A glutamate on a helix, with a tyrosine right beside it, is the landmark of this site on a bacterial glyoxalase. The binder is a nanobody, numbered sequentially along its chain rather than by an antibody scheme.

Target: MAITSGLNHLGLAVKDLRQTTKFFTEYLNWEESGFDSSYPRTSVTDGKVRLTLWQTDQQPDLNEFDRRTNVGLHHIAFEVESEQILNETYNLLKDRVRIEFSPELVGSGPRKHMMCYEPGGIRVEFIWQGQ

Starting nanobody: QVQLQESGGGLVQPGGSLRLSCTASESISSFLYMGWYRQISGKERELVARIFSKGGSTDYSDSVKGRFTITRDNTKNTVYLQMNSLKRGDTAVYYCNAVLFSKKRFTDIWGQGTQVTVSS

At the outset, the binder's CDR2 meets that pair, Glu26 and Tyr27, while CDR3 lies against the target helix bearing Gln84, Ile85 and Glu88. All structures and outcomes here are computed predictions, with no bench measurement behind them.

A first look at S57N with D59E, both in CDR2, suggests they hurt predicted binding. Ser57 hydrogen-bonds to the target's Lys22 and Glu26, whereas Asn57 only grazes Glu26. Position 59 keeps its salt bridge to the target's Arg96, so the serine is the likelier loss, though a paired swap cannot prove it.

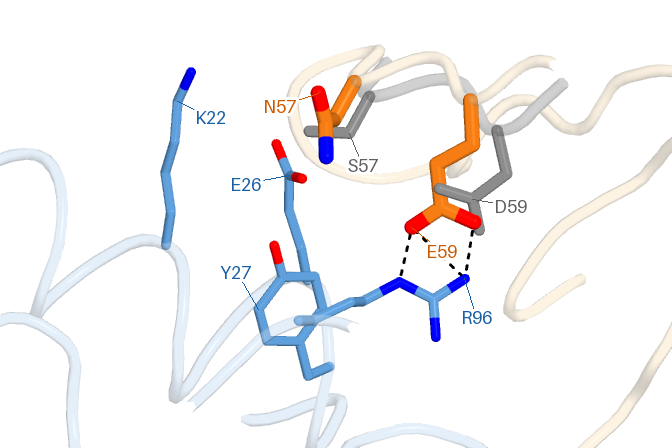
S57N and D59E near the target's Lys22, Glu26 and Arg96, with old side chains gray, new ones orange and target residues blue. Dashes in these pictures mark polar contacts in a single prediction; the text counts only contacts that most of the models share.

Compared with the working design, the binder carrying F101L in CDR3 gains predicted affinity. Phe101 rests on the target's Ile85, while the smaller leucine leans on Asn29. The binder's Lys54 now reaches Thr25, and its Lys104 trades contact with Glu81 for a backbone hydrogen bond to Ser82. Less bulk may let both loops settle better. F101L carries forward.

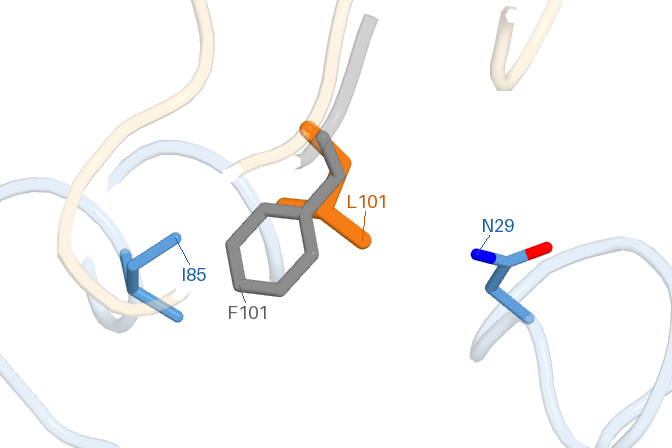
F101L with the target's Asn29 and Ile85.

Following G56I and S57E, the modelled complex binds less well. Position 56 hardly meets the target either way. Glu57 forms salt bridges with the target's Lys22 and Arg96, but replaces serine's side-chain hydrogen bond to Glu26 with a nearby negative charge. The binder's Phe52 also loses Tyr27, and Leu101 loses Asn29. Repulsion could be responsible, as could giving up a flexible glycine.

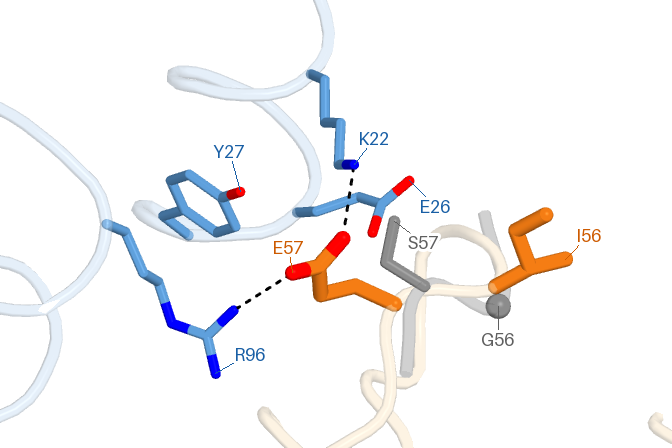
S57E and G56I with the target's Lys22, Glu26, Tyr27 and Arg96.

Introducing S102T in CDR3 leaves predicted binding about the same. Serine and threonine both just brush the target's Ile85, so the added methyl has little to work with. Ser102 stays.

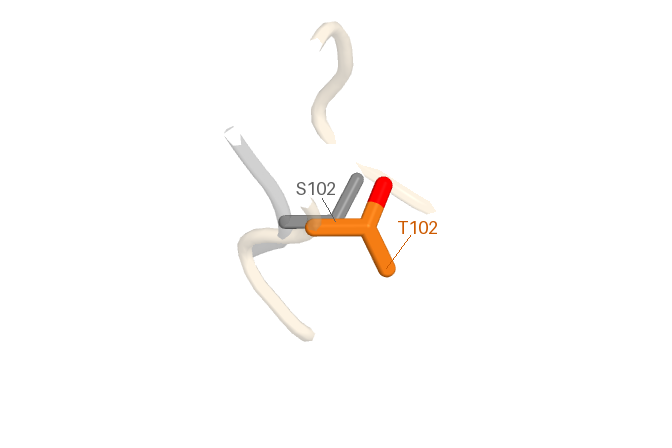
S102T, with no target residue near enough to draw.

On its own, D59E looks helpful to predicted binding. Both acids pair with the target's Arg96, and glutamate's extra methylene may allow a more comfortable geometry. The contacts don't settle it, since the binder's Phe52 slips off Arg96 and Ser57 loses its bond to Lys22. The result does strengthen suspicion of S57N in the earlier pair. D59E joins the working design.

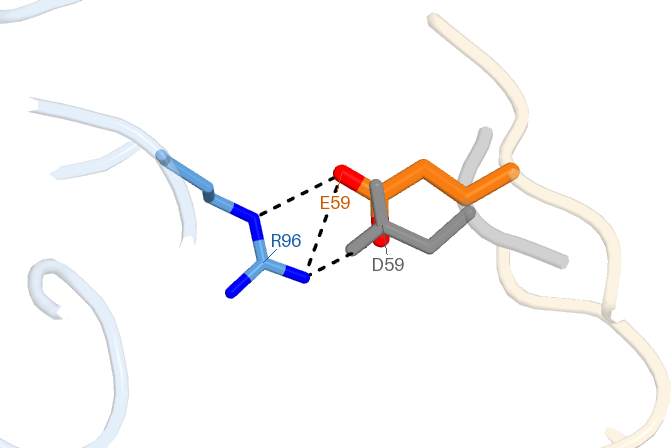
D59E with the target's Arg96.

Against the working design, the S102Q variant shows essentially no change in computed affinity. Even this longer side chain only skims the target's Ile85, so serine is retained.

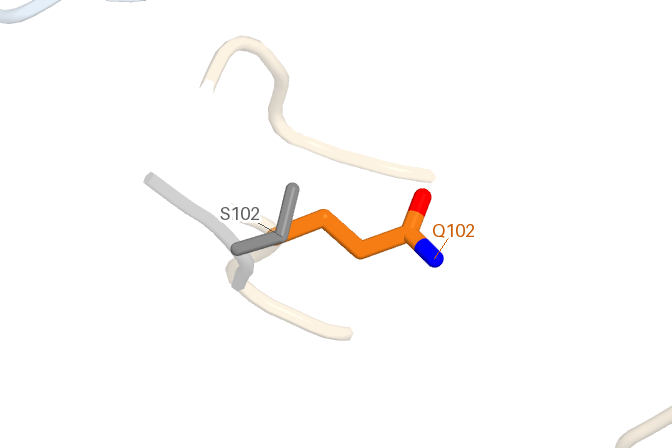
S102Q, with no target residue in drawing range.

After F52R in CDR2, predicted binding is badly impaired. Phe52 lies against the target's Glu26, Tyr27 and Leu92, and with arginine the complex cannot be placed reliably. A flat, nonpolar ring presumably suits that surface far better than a flexible, charged chain.

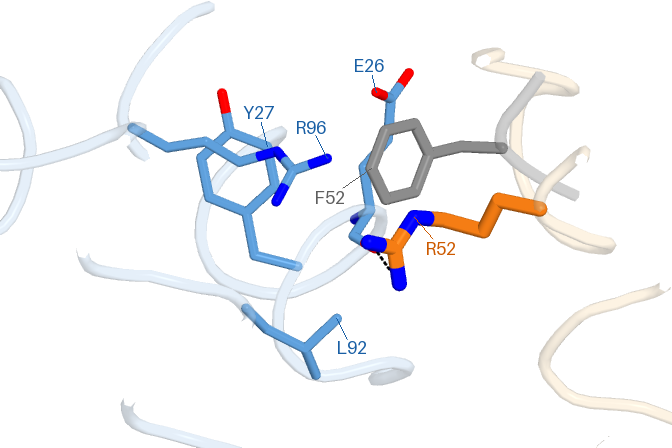
F52R with the target's Glu26, Tyr27, Leu92 and Arg96.

Putting L32K into CDR1 sharply lowers predicted binding. Leu32 sits against the target's Asn29, while lysine instead hydrogen-bonds to the backbone of Glu26 and Tyr27. Those bonds probably fail to repay the lost packing and the cost of taking a charge out of water.

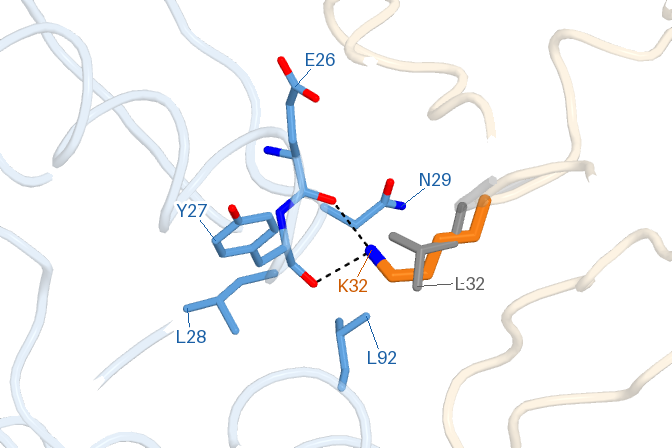
L32K with the target's Glu26, Tyr27, Asn29 and Leu92.

L32S appears to hurt modelled binding. Serine gives up leucine's contact with the target's Asn29 and finds no lasting partner. The binder's Leu101 shifts from Asn29 to Ile85 and Glu88, and Lys104 gains a salt bridge to Glu81, but the backbone bonds from Ser57 to Glu26 and Lys104 to Ser82 disappear. Leucine's nonpolar bulk seems to help seat the other loops.

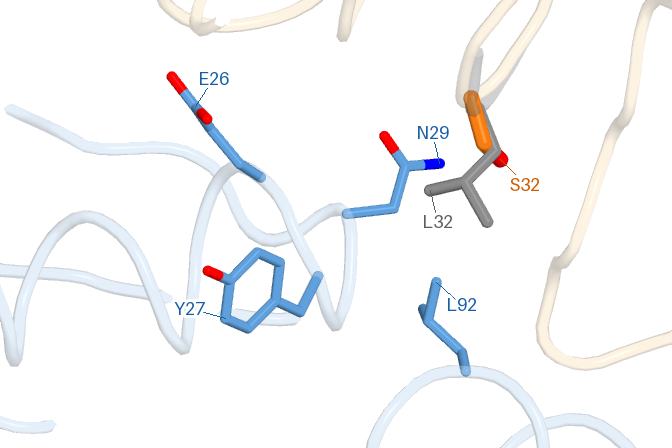
L32S with the target's Glu26, Tyr27, Asn29 and Leu92.

Relative to the working design, the binder with R50L and F106W has higher predicted affinity. In CDR2, Arg50 holds a positive charge near the target's Arg96, and leucine removes it while making little contact. In CDR3, Trp106 preserves phenylalanine's backbone bond to Gln84 and its contact with Glu88, but rests on Leu92 in place of Ile85. The binder's Lys104 regains Glu81, although Asp108 comes near the like-charged Glu88. Less repulsion and a broader ring are both plausible benefits, and the credit cannot be divided. Both swaps are kept.

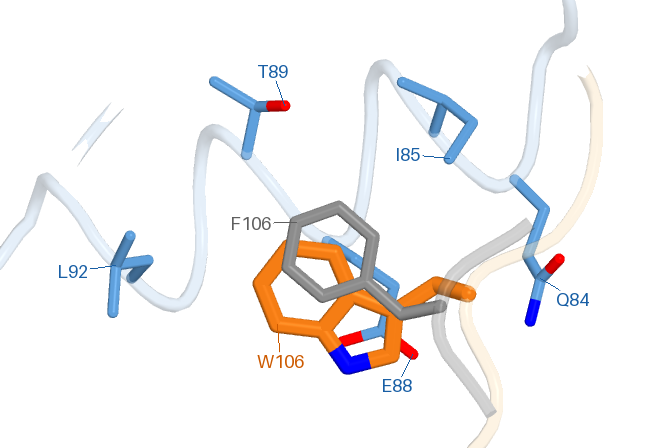
F106W with the target's Gln84, Ile85, Glu88 and Leu92.

With K54V in CDR2, the complex suffers a large drop in predicted binding. Lys54 runs along the target's Thr25, Glu26 and Asn29 and ends in a salt bridge with Glu31. Valine has neither the reach nor the charge, which may explain why no dependable pose emerges.

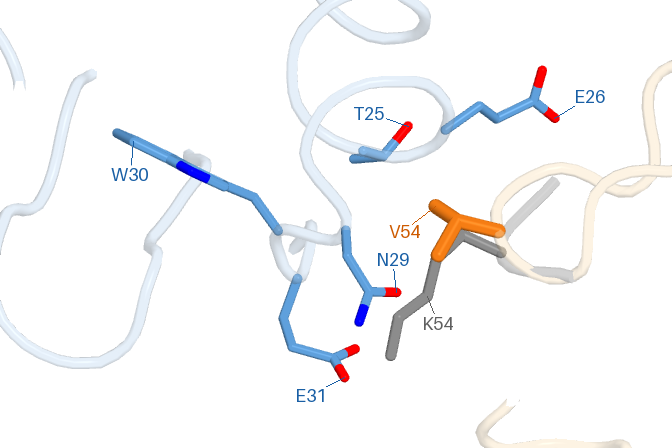
K54V overlaid on the earlier design's pose, with the target's Thr25, Glu26, Asn29 and Glu31.

Introducing S57I with W106F greatly reduces computed binding. Ile57 touches the target's Lys22 and Glu26 but makes none of serine's hydrogen bonds to Glu26, and the binder's Gly56 and Lys54 lose their hold on that residue too. Phe106 returns from Leu92 to Ile85. Disruption around Glu26 looks costly, but the smaller ring may contribute.

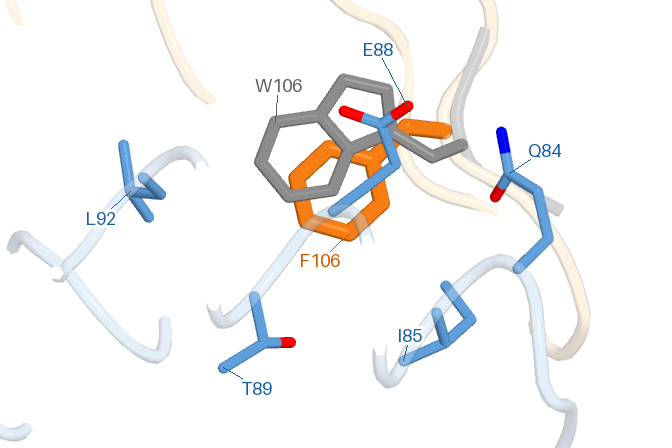
W106F with the target's Gln84, Ile85, Glu88 and Leu92.

S57K seems to do major harm to predicted binding. Lysine might look like a natural partner for the target's Glu26, yet serine's hydrogen bonds give way to an uncertain pose. Together with the other swaps here, this suggests that a small hydroxyl fitting closely matters more than complementary charge.

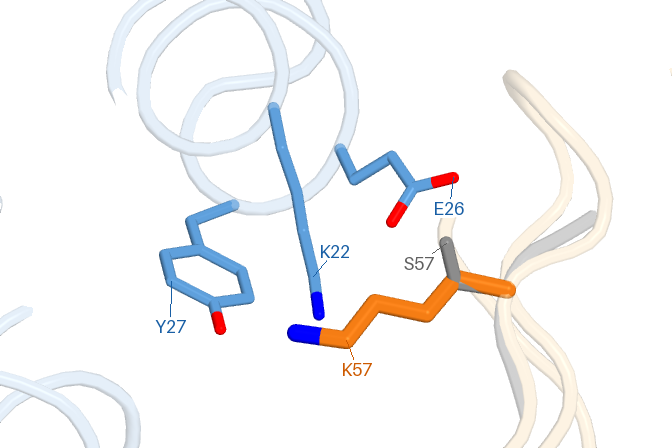
S57K overlaid on the earlier design's pose, with the target's Lys22, Glu26 and Tyr27.

Next to the working design, the variant carrying F52H and K54N has far lower predicted affinity. No trustworthy pose remains to inspect. Histidine is smaller and more polar than Phe52, which by now also contacts the target's Arg96, and asparagine cannot reproduce Lys54's salt bridge to Glu31. Either change could be enough.

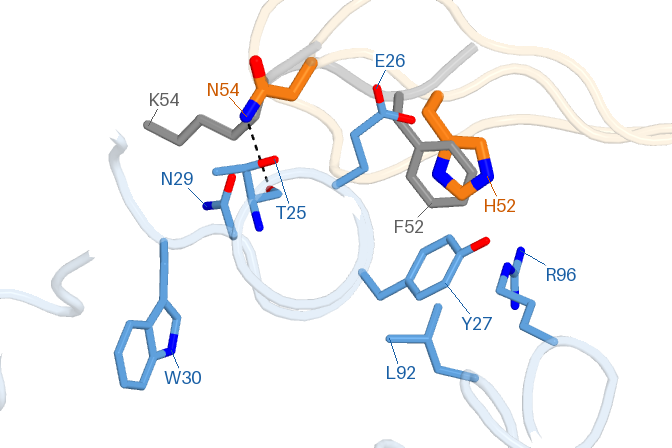
K54N and F52H with the target's Thr25, Glu26, Tyr27, Asn29, Leu92 and Arg96.

Following F52G, modelled binding falls steeply. This removes the ring that spans the target's Glu26, Tyr27, Leu92 and Arg96, and the docking becomes unreliable. Since no charge is added, the ring itself appears important, though glycine may also loosen the backbone.

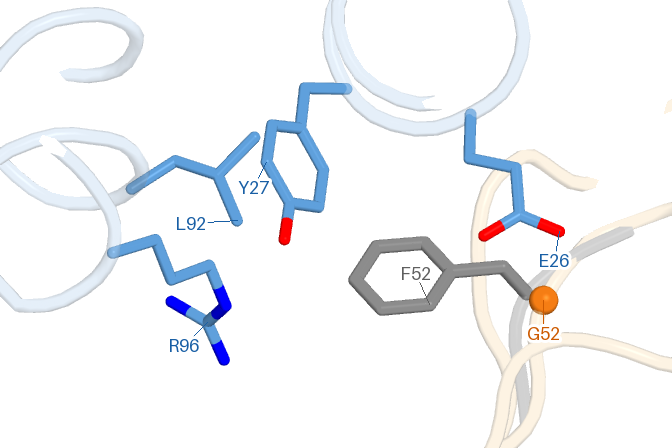
F52G overlaid on the earlier design's pose, with the target's Glu26, Tyr27, Leu92 and Arg96.

Making F52N and W106S together lowers predicted binding drastically. Both aromatic side chains that rest on the target's Leu92 become small and polar, and no convincing arrangement is found. Position 52 is already sensitive alone, so this says little about Trp106 separately.

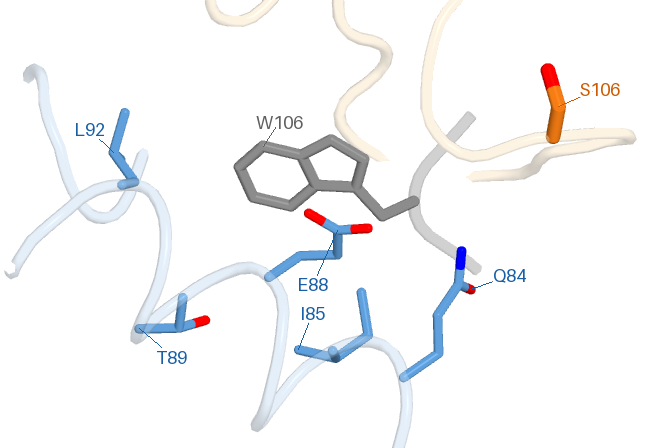
W106S overlaid on the earlier design's pose, with the target's Gln84, Ile85, Glu88 and Leu92.

R105M in CDR3 looks neutral for predicted binding. Arginine and methionine both make only glancing contact with the target's Gln84 and Ile85, so the charge seems to add little. Arg105 remains.

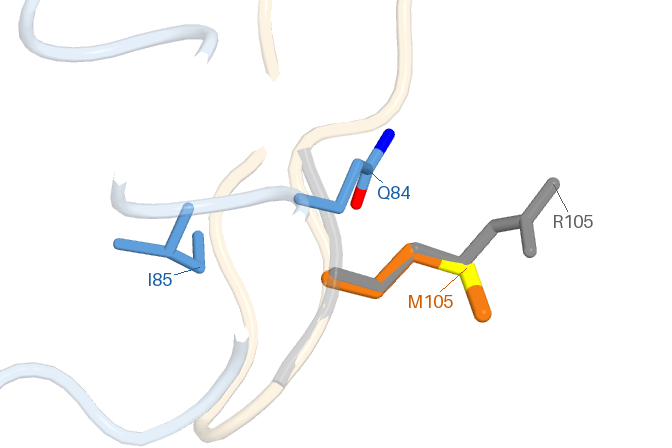
R105M with the target's Gln84 and Ile85.

Compared with the working design, the binder carrying L101N loses a great deal of predicted affinity. Leu101 at this stage only brushes the target's Asn29 and Ile85. Asparagine gains a hydrogen bond to Asn29, but the binder's Gly55, Gly56 and Ser57 all lose their backbone bonds to Glu26. The new polar contact may pull the binder out of its preferred seating, at CDR2's expense.

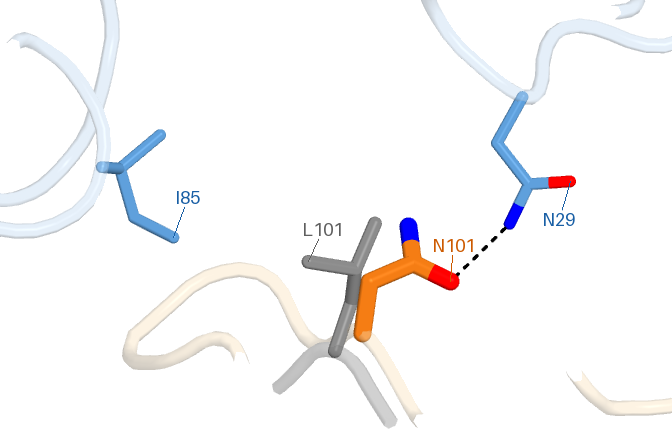
L101N with the target's Asn29 and Ile85.

The best design overall carries R50L, D59E, F101L and F106W. It is predicted to bind far better than the start, with a confidently modelled interface.

Final nanobody: QVQLQESGGGLVQPGGSLRLSCTASESISSFLYMGWYRQISGKERELVALIFSKGGSTEYSDSVKGRFTITRDNTKNTVYLQMNSLKRGDTAVYYCNAVLLSKKRWTDIWGQGTQVTVSS

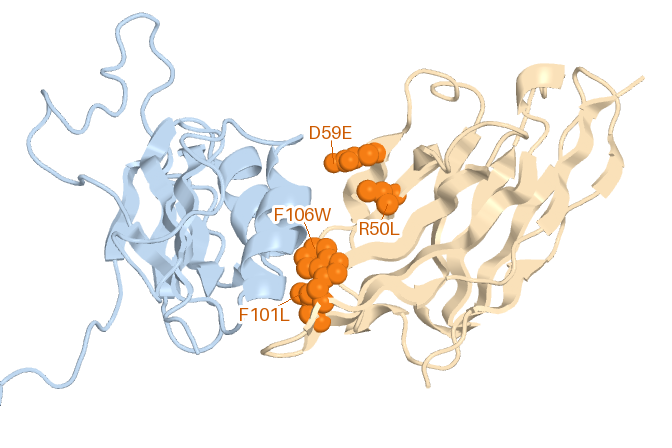
The whole final complex, with the target pale blue, the binder pale orange and side chains that differ from the start as orange spheres.

For this target, the predictions favor a CDR2 that fits closely around Glu26. On the binder, that means backbone hydrogen bonds from Gly55, Gly56 and Ser57, with a small hydroxyl at 57. It also means phenylalanine at 52 over the target's Tyr27 and Leu92, lysine at 54 reaching Glu31, and glutamate at 59 pairing with Arg96.

Around that core, they favor leucine at binder positions 32 and 101, near the target's Asn29. Uncharged leucine at 50 and tryptophan at 106, against the target's Glu88 and Leu92, are favored as a pair. Positions 102 and 105 tolerate the swaps tried. Avoid removing the ring at 52, shortening Lys54, enlarging Ser57, or putting polar side chains at 32 or 101, even when a swap offers a new hydrogen bond or salt bridge.